# Minibinder substitutions against a DUF1844 protein

The target was a DUF1844 domain-containing protein from Thermotogaceae, or possibly one domain of it. Its site comprised a largely uncharged helical surface bordered by acidic side chains and loops.

Target sequence: MEEKKEKLSMKDLILLFFSTISARCWARLGLTEDEYGDFYQDLEEARLGIDMLDAIFNKIKGLVDEEVRREMEGVLSTLKLNYFHQYQKSKKKETKNA

Starting binder: NLIAALMPHLKLLQRASKIAKEKLGPGSPLLRSSAEQVLRLLDSIEARAESNPDEAREFYADEGISPEEFREILREAREEFREILAEAERAQ

Co-folded model of the target and the binder:
Amino acid sequence: MEEKKEKLSMKDLILLFFSTISARCWARLGLTEDEYGDFYQDLEEARLGIDMLDAIFNKIKGLVDEEVRREMEGVLSTLKLNYFHQYQKSKKKETKNA
Amino acid sequence: NLIAALMPHLKLLQRASKIAKEKLGPGSPLLRSSAEQVLRLLDSIEARAESNPDEAREFYADEGISPEEFREILREAREEFREILAEAERAQ
């Protein structure tokens, strides 16, 4: 039987979106340049993205190769840590202004 | 260390982009978008390393690589993804 060229699987598409959303999360943390070349922090946007990445990871983590799973987990963990740090810095600014 | 935090993200984005290239072909808006993201991330990592030499030095030591090996890694990735993006634009 002749095998047709493989189409993009749902897992492939989800991995691509996970990676792209991750990049936007880094930008919305204000830690990398966004698509306009700006450093722009928006922690609500970053949190939304991180929450979605967490949900995606938990649904897919048993369906991908172990190497891919570890990479996704590592990306998510570092995003959460850096979100926490940026959030704490923003709370310190609010406290000082009070 | 932000350089260290961004490297796994770069690796995953490159992996996803290469799958997209193989399966969607050069005319895909998804491939173009992901390749642009890879290039921006490479720019951010390089700029971070240049502006924060102590952080970069820690990263090199922790990874067991030289500054030259690190620059070559970034250069090779940039060249690869510049070609991917150029091919995508020719397919438009």

All structures and effects described here were computed, and none was measured experimentally. Each mutant was compared with its parent, the best design up to that point.

## The two contacting helices

With R15K, A20S, L30M and R40F together, predicted binding was weaker. In the parent, Arg15 formed salt bridges with target Glu67 and Glu71, Leu30 lay against target Leu16 and Phe17, and Arg40 met target Glu35. The mutant could not be placed reliably, leaving the cause unresolved.

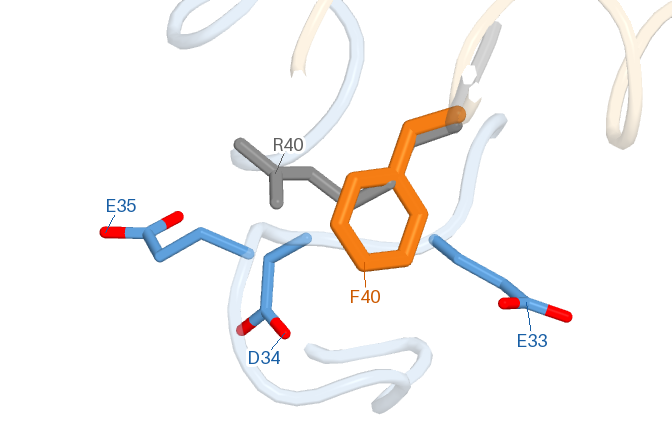
R40F beside target Glu33, Asp34 and Glu35, with the old side chain gray, the new one orange and target residues blue. Dashes in these pictures mark polar contacts in a single prediction; the description keeps to bonds found in a majority of the models.

Q37H left predicted affinity essentially unchanged. Histidine rested against target Thr20 from the binder's second helix, as glutamine had, and was not retained.

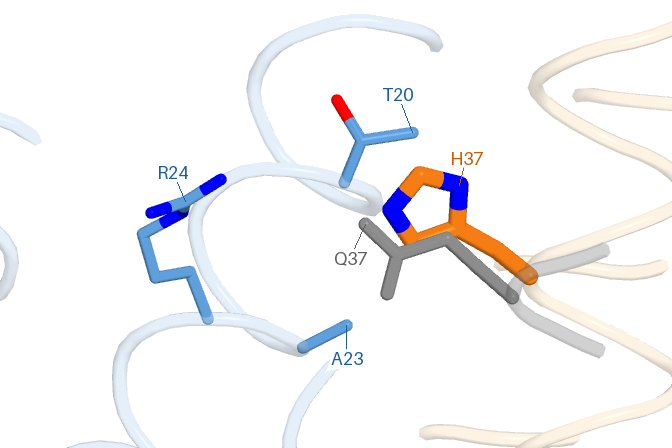
Q37H with target Thr20, Ala23 and Arg24.

Combining P8I, H9F, Q37I and S44V made predicted affinity fall sharply. Binder Ser44 had hydrogen-bonded to the backbone of target Glu33, which a valine side chain cannot do. That loss may have contributed, but no dependable complex emerged to show it.

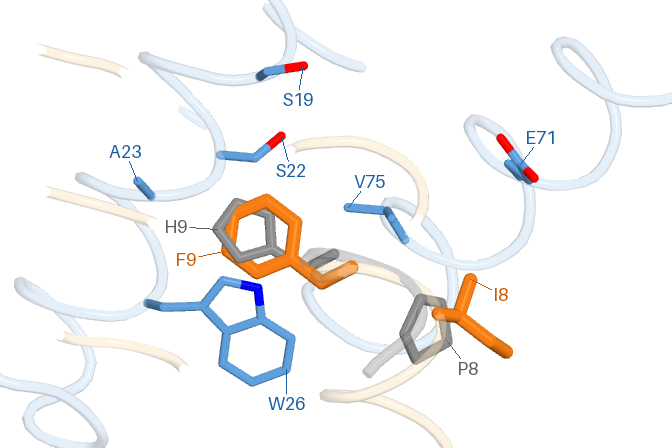
H9F and P8I with target Ser22, Trp26 and Val75.

L12I, A16L, A20G and L30N had a strongly negative predicted effect. Binder Leu12 had contacted target Leu15, Phe18, Met72 and Val75, while binder Ala16 and Leu30 met target Leu16. The mutant's placement was uncertain, but crowding, added polarity or a helix loosened by glycine could have disturbed this hydrophobic face.

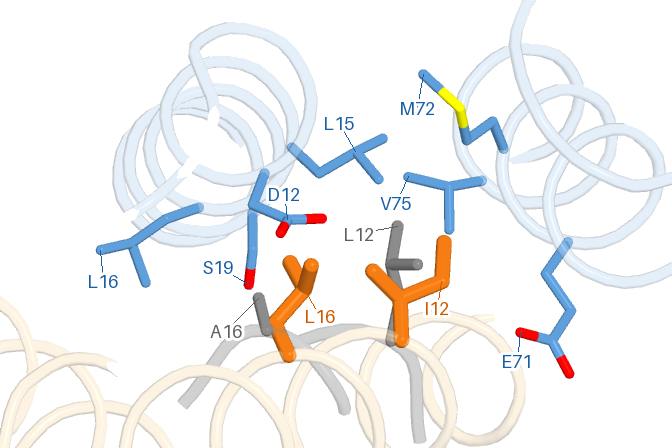
L12I and A16L with target Leu15, Leu16, Met72 and Val75.

## Along the first helix

I19Y alone was predicted to diminish binding greatly. Binder Ile19 had sat against target Asp12, the salt-bridge partner of binder Lys23. A tyrosine ring may have been too large there, although no reliable bound structure was obtained.

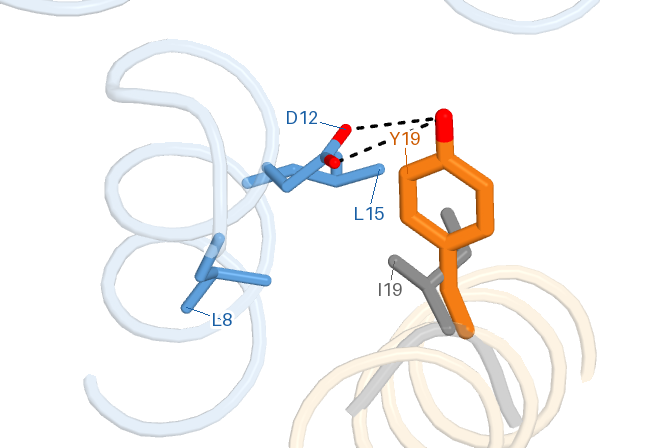
I19Y with target Leu8, Asp12 and Leu15.

With H9F, predicted affinity held steady, and the parent was kept. Phenylalanine preserved histidine's contacts with target Ser22, Ala23 and Trp26 and added Val75, while binder Ser44 lost its hydrogen bond to the target backbone.

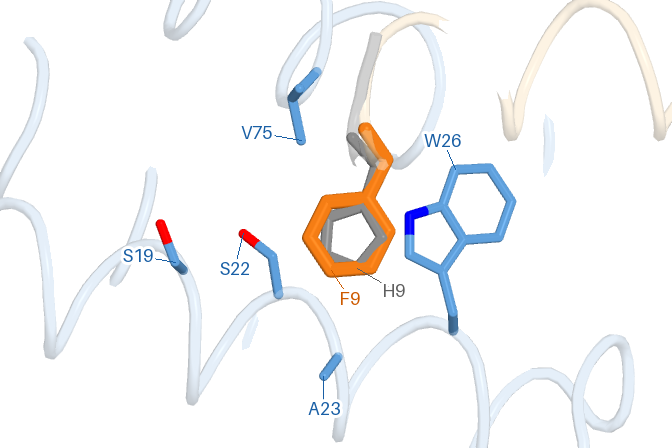
H9F with target Ser22, Ala23, Trp26 and Val75.

The predicted effect of K11R was neutral, and it was not adopted. Binder Lys11 had touched target Glu71, whereas arginine found no stable partner, suggesting that this contact mattered little.

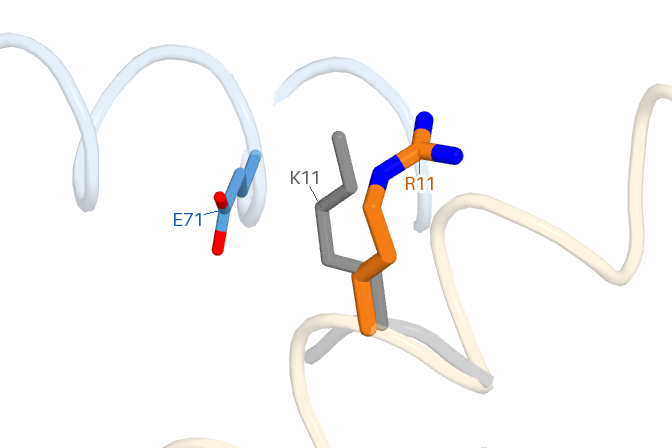
K11R with target Glu71.

H9L made predicted binding much stronger and became the new parent. Leucine kept the contacts with target Ser22, Ala23 and Trp26 and reached Val75. Phenylalanine had touched the same residues, so hydrophobicity alone did not explain the gain. Leucine's smaller, branched shape perhaps fitted better, and it left the hydrogen bond from binder Ser44 intact.

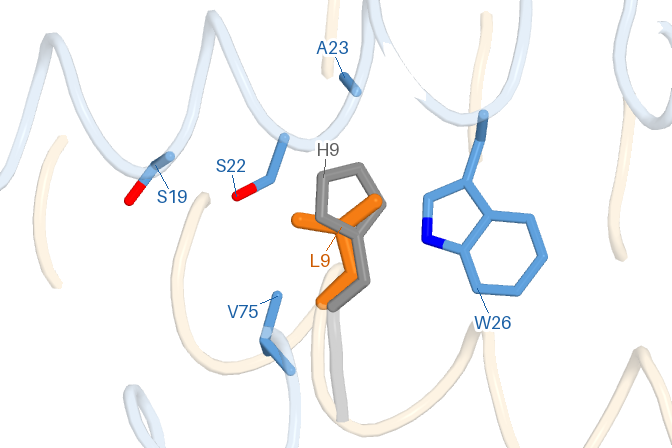
H9L with target Ser22, Ala23, Trp26 and Val75.

## Across the central face

When P8I, S33I, S34L and R48Y were added, predicted affinity rose substantially, and all were carried forward. Binder Pro8 had only grazed target Val75, whereas isoleucine lay against target Gly74 and Val75 and may also have regularized the helix. On the binder's second helix, Leu34 covered target Thr20 more fully than serine had, Ile33 brushed it, and Tyr48 made no lasting contact. Better nonpolar packing was a plausible cause, but no single substitution could be credited.

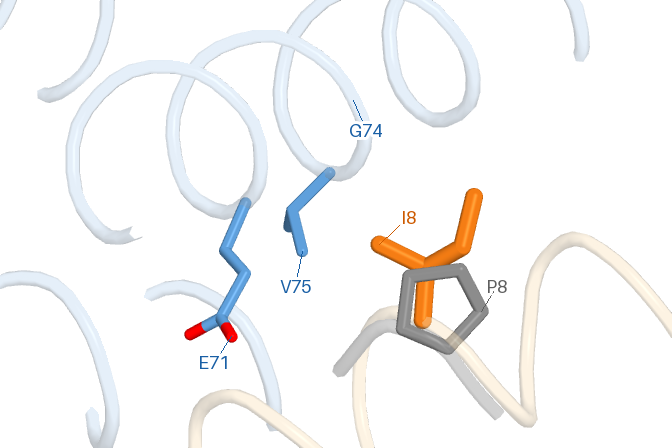
P8I with target Glu71, Gly74 and Val75.

The mutant carrying L9F, L12V, L30V and S44Q showed much weaker predicted binding. Shortening the binder's leucines cost position 12 its contact with target Phe18 and position 30 its contact with target Phe17, while glutamine preserved the hydrogen bond at position 44. Thinner packing and the replacement of binder Leu9 may both have contributed.

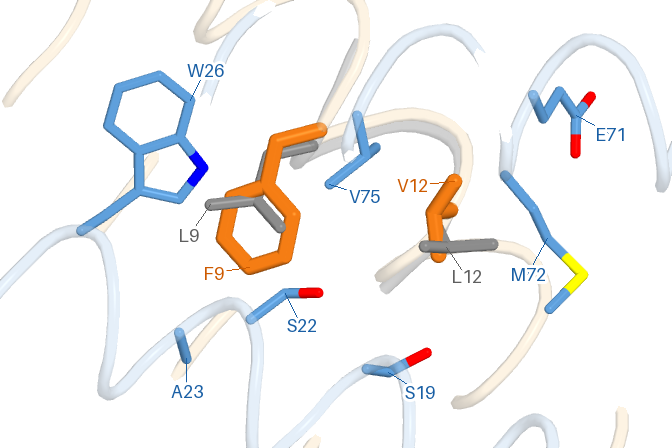
L12V and L9F with target Ser19, Trp26, Glu71 and Val75.

After L34Q, predicted affinity decreased. Leucine's packing against target Thr20 gave way to hydrogen bonds with target Ser19, Thr20 and the Leu16 backbone. These bonds possibly failed to repay the cost of removing an amide from water.

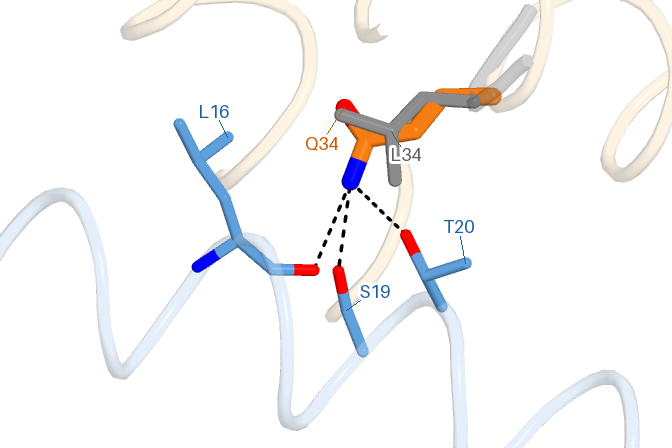
L34Q with target Leu16, Ser19 and Thr20.

A5G made no appreciable difference to predicted binding and was not kept. Alanine, early in the binder's first helix, had contacted target Trp26 and Thr78, while glycine only skimmed Thr78. The methyl group apparently contributed little.

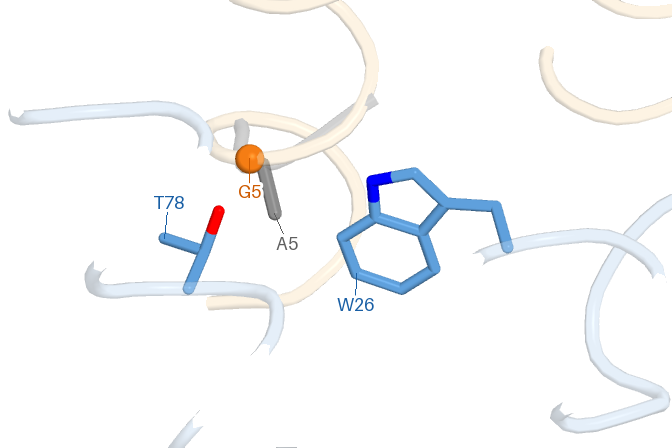
A5G with target Trp26 and Thr78.

## The second helix and the acidic loop

Q37L had a negative predicted effect. In this parent, binder Gln37 hydrogen-bonded to both the side chain and backbone of target Thr20. Leucine still touched target Thr20 and Ala23 but could form neither bond, which probably explained the decline.

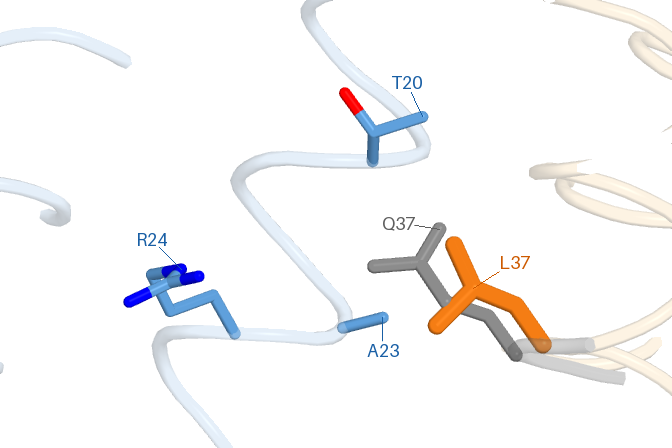
Q37L with target Thr20, Ala23 and Arg24.

Together, L2I, A20F, R40F and S44F were predicted to diminish binding severely. In the parent, Leu2 met target Trp26, Ala20 met target Leu16, and Arg40 and Ser44 held target Glu33 through a salt bridge and a backbone hydrogen bond. No trustworthy complex was found, but the phenylalanines could not supply those polar links and may have crowded position 20.

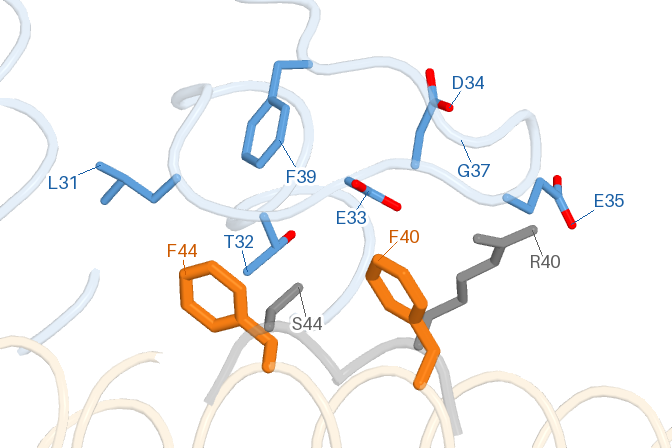
R40F and S44F with target Thr32, Glu33 and Glu35.

With I33F, predicted affinity fell. The ring pressed against target Thr20, which isoleucine had scarcely reached, but binder Gln37 lost a hydrogen bond to that residue and its contact with target Ala23. The extra bulk seemed to displace a useful neighbor.

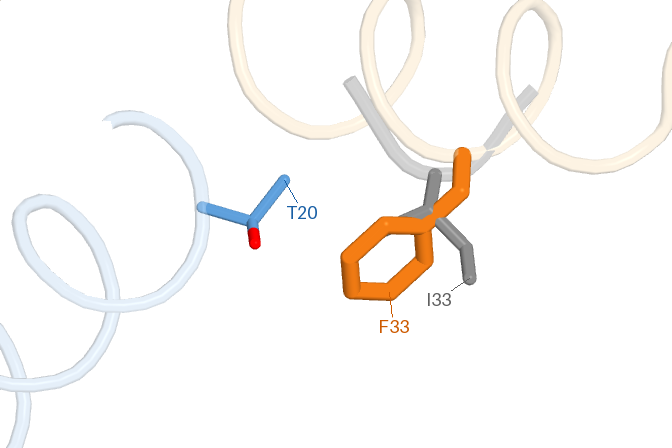
I33F with target Thr20.

## The inner face of the first helix

L13R produced a large decrease in predicted affinity. Arginine retained leucine's contacts with target Ser19 and Ala23 and added a hydrogen bond to Thr20, but binder Ile19 and Ala20 parted from target Leu16. A long, charged side chain probably suited this uncharged surface poorly.

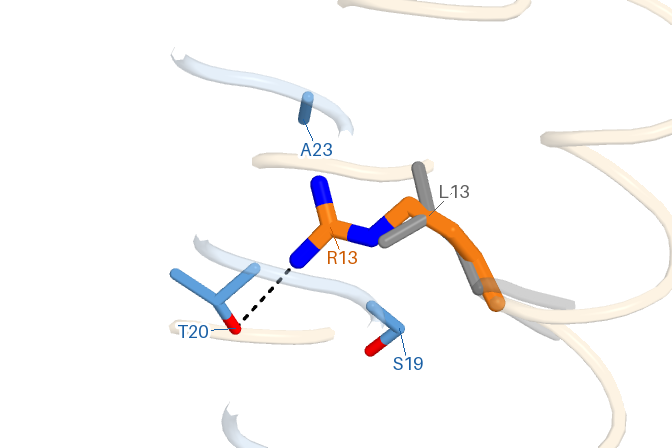
L13R with target Ser19, Thr20 and Ala23.

For A20I, predicted binding was far weaker. Alanine had nestled against target Leu16, whereas isoleucine met target Leu8. Farther along the helix, binder Ile8, Leu9 and Leu13 lost contact with target Gly74, Trp26 and Ala23, respectively, suggesting that the added bulk shifted the whole helix.

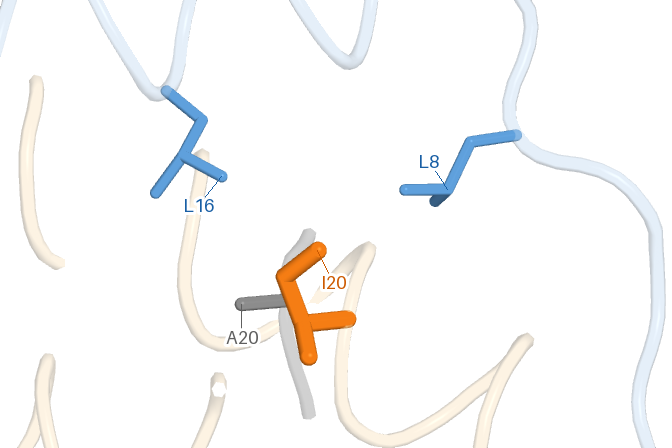
A20I with target Leu8 and Leu16.

L12F, A16Q, L24Q and Q37V caused a steep fall in predicted affinity. Binder Phe12 gained contacts with target Glu71 and Met72, and binder Gln24 hydrogen-bonded to the target Glu6 backbone. However, binder positions 16 and 19 left target Leu16, and valine lacked Gln37's hydrogen bonds to target Thr20. These losses may have outweighed the gains, though the individual effects could not be separated.

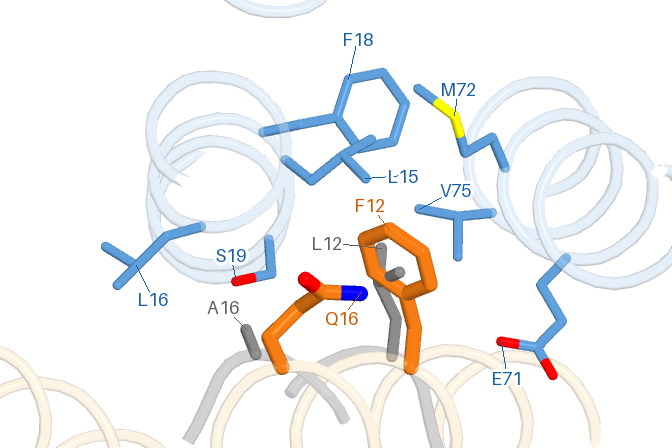
L12F and A16Q with target Leu15, Leu16, Phe18 and Met72.

## The whole interface

The best design carried P8I, H9L, S33I, S34L and R48Y. Its interface was modelled with confidence, and its predicted binding was much stronger than that of the starting binder.

Final sequence: NLIAALMILLKLLQRASKIAKEKLGPGSPLLRILAEQVLRLLDSIEAYAESNPDEAREFYADEGISPEEFREILREAREEFREILAEAERAQ

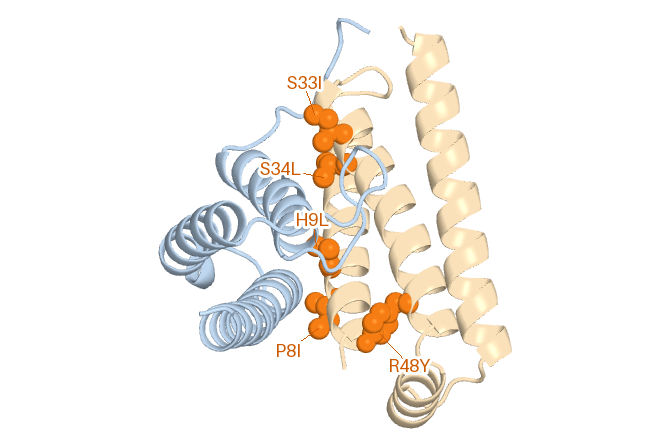
The final complex, with the target pale blue, the binder pale orange and side chains that differ from the start as orange spheres.

The predictions favored an aliphatic face on the binder's first helix. Leu9, against target Trp26 and Val75, had the clearest support, with binder Ile8, Leu12 and Leu13 extending the patch. Near target Leu16, the binder fared best with Ile19 and a small Ala20. Binder Arg15 and Lys23 paired with flanking target acids, though neither was tested alone.

On the second helix, the favored arrangement put hydrophobic Leu34 and hydrogen-bonding Gln37 against target Thr20. Binder Leu30 covered target Leu16 and Phe17, and binder Arg40 and Ser44 engaged the acidic loop, but these positions were varied only in combinations.

The predictions argued against extra bulk at binder positions 19, 20 and 33, arginine at 13, glutamine at 34 and a purely hydrophobic residue at 37. They did not reward a new contact or hydrogen bond that came at the expense of the surrounding fit.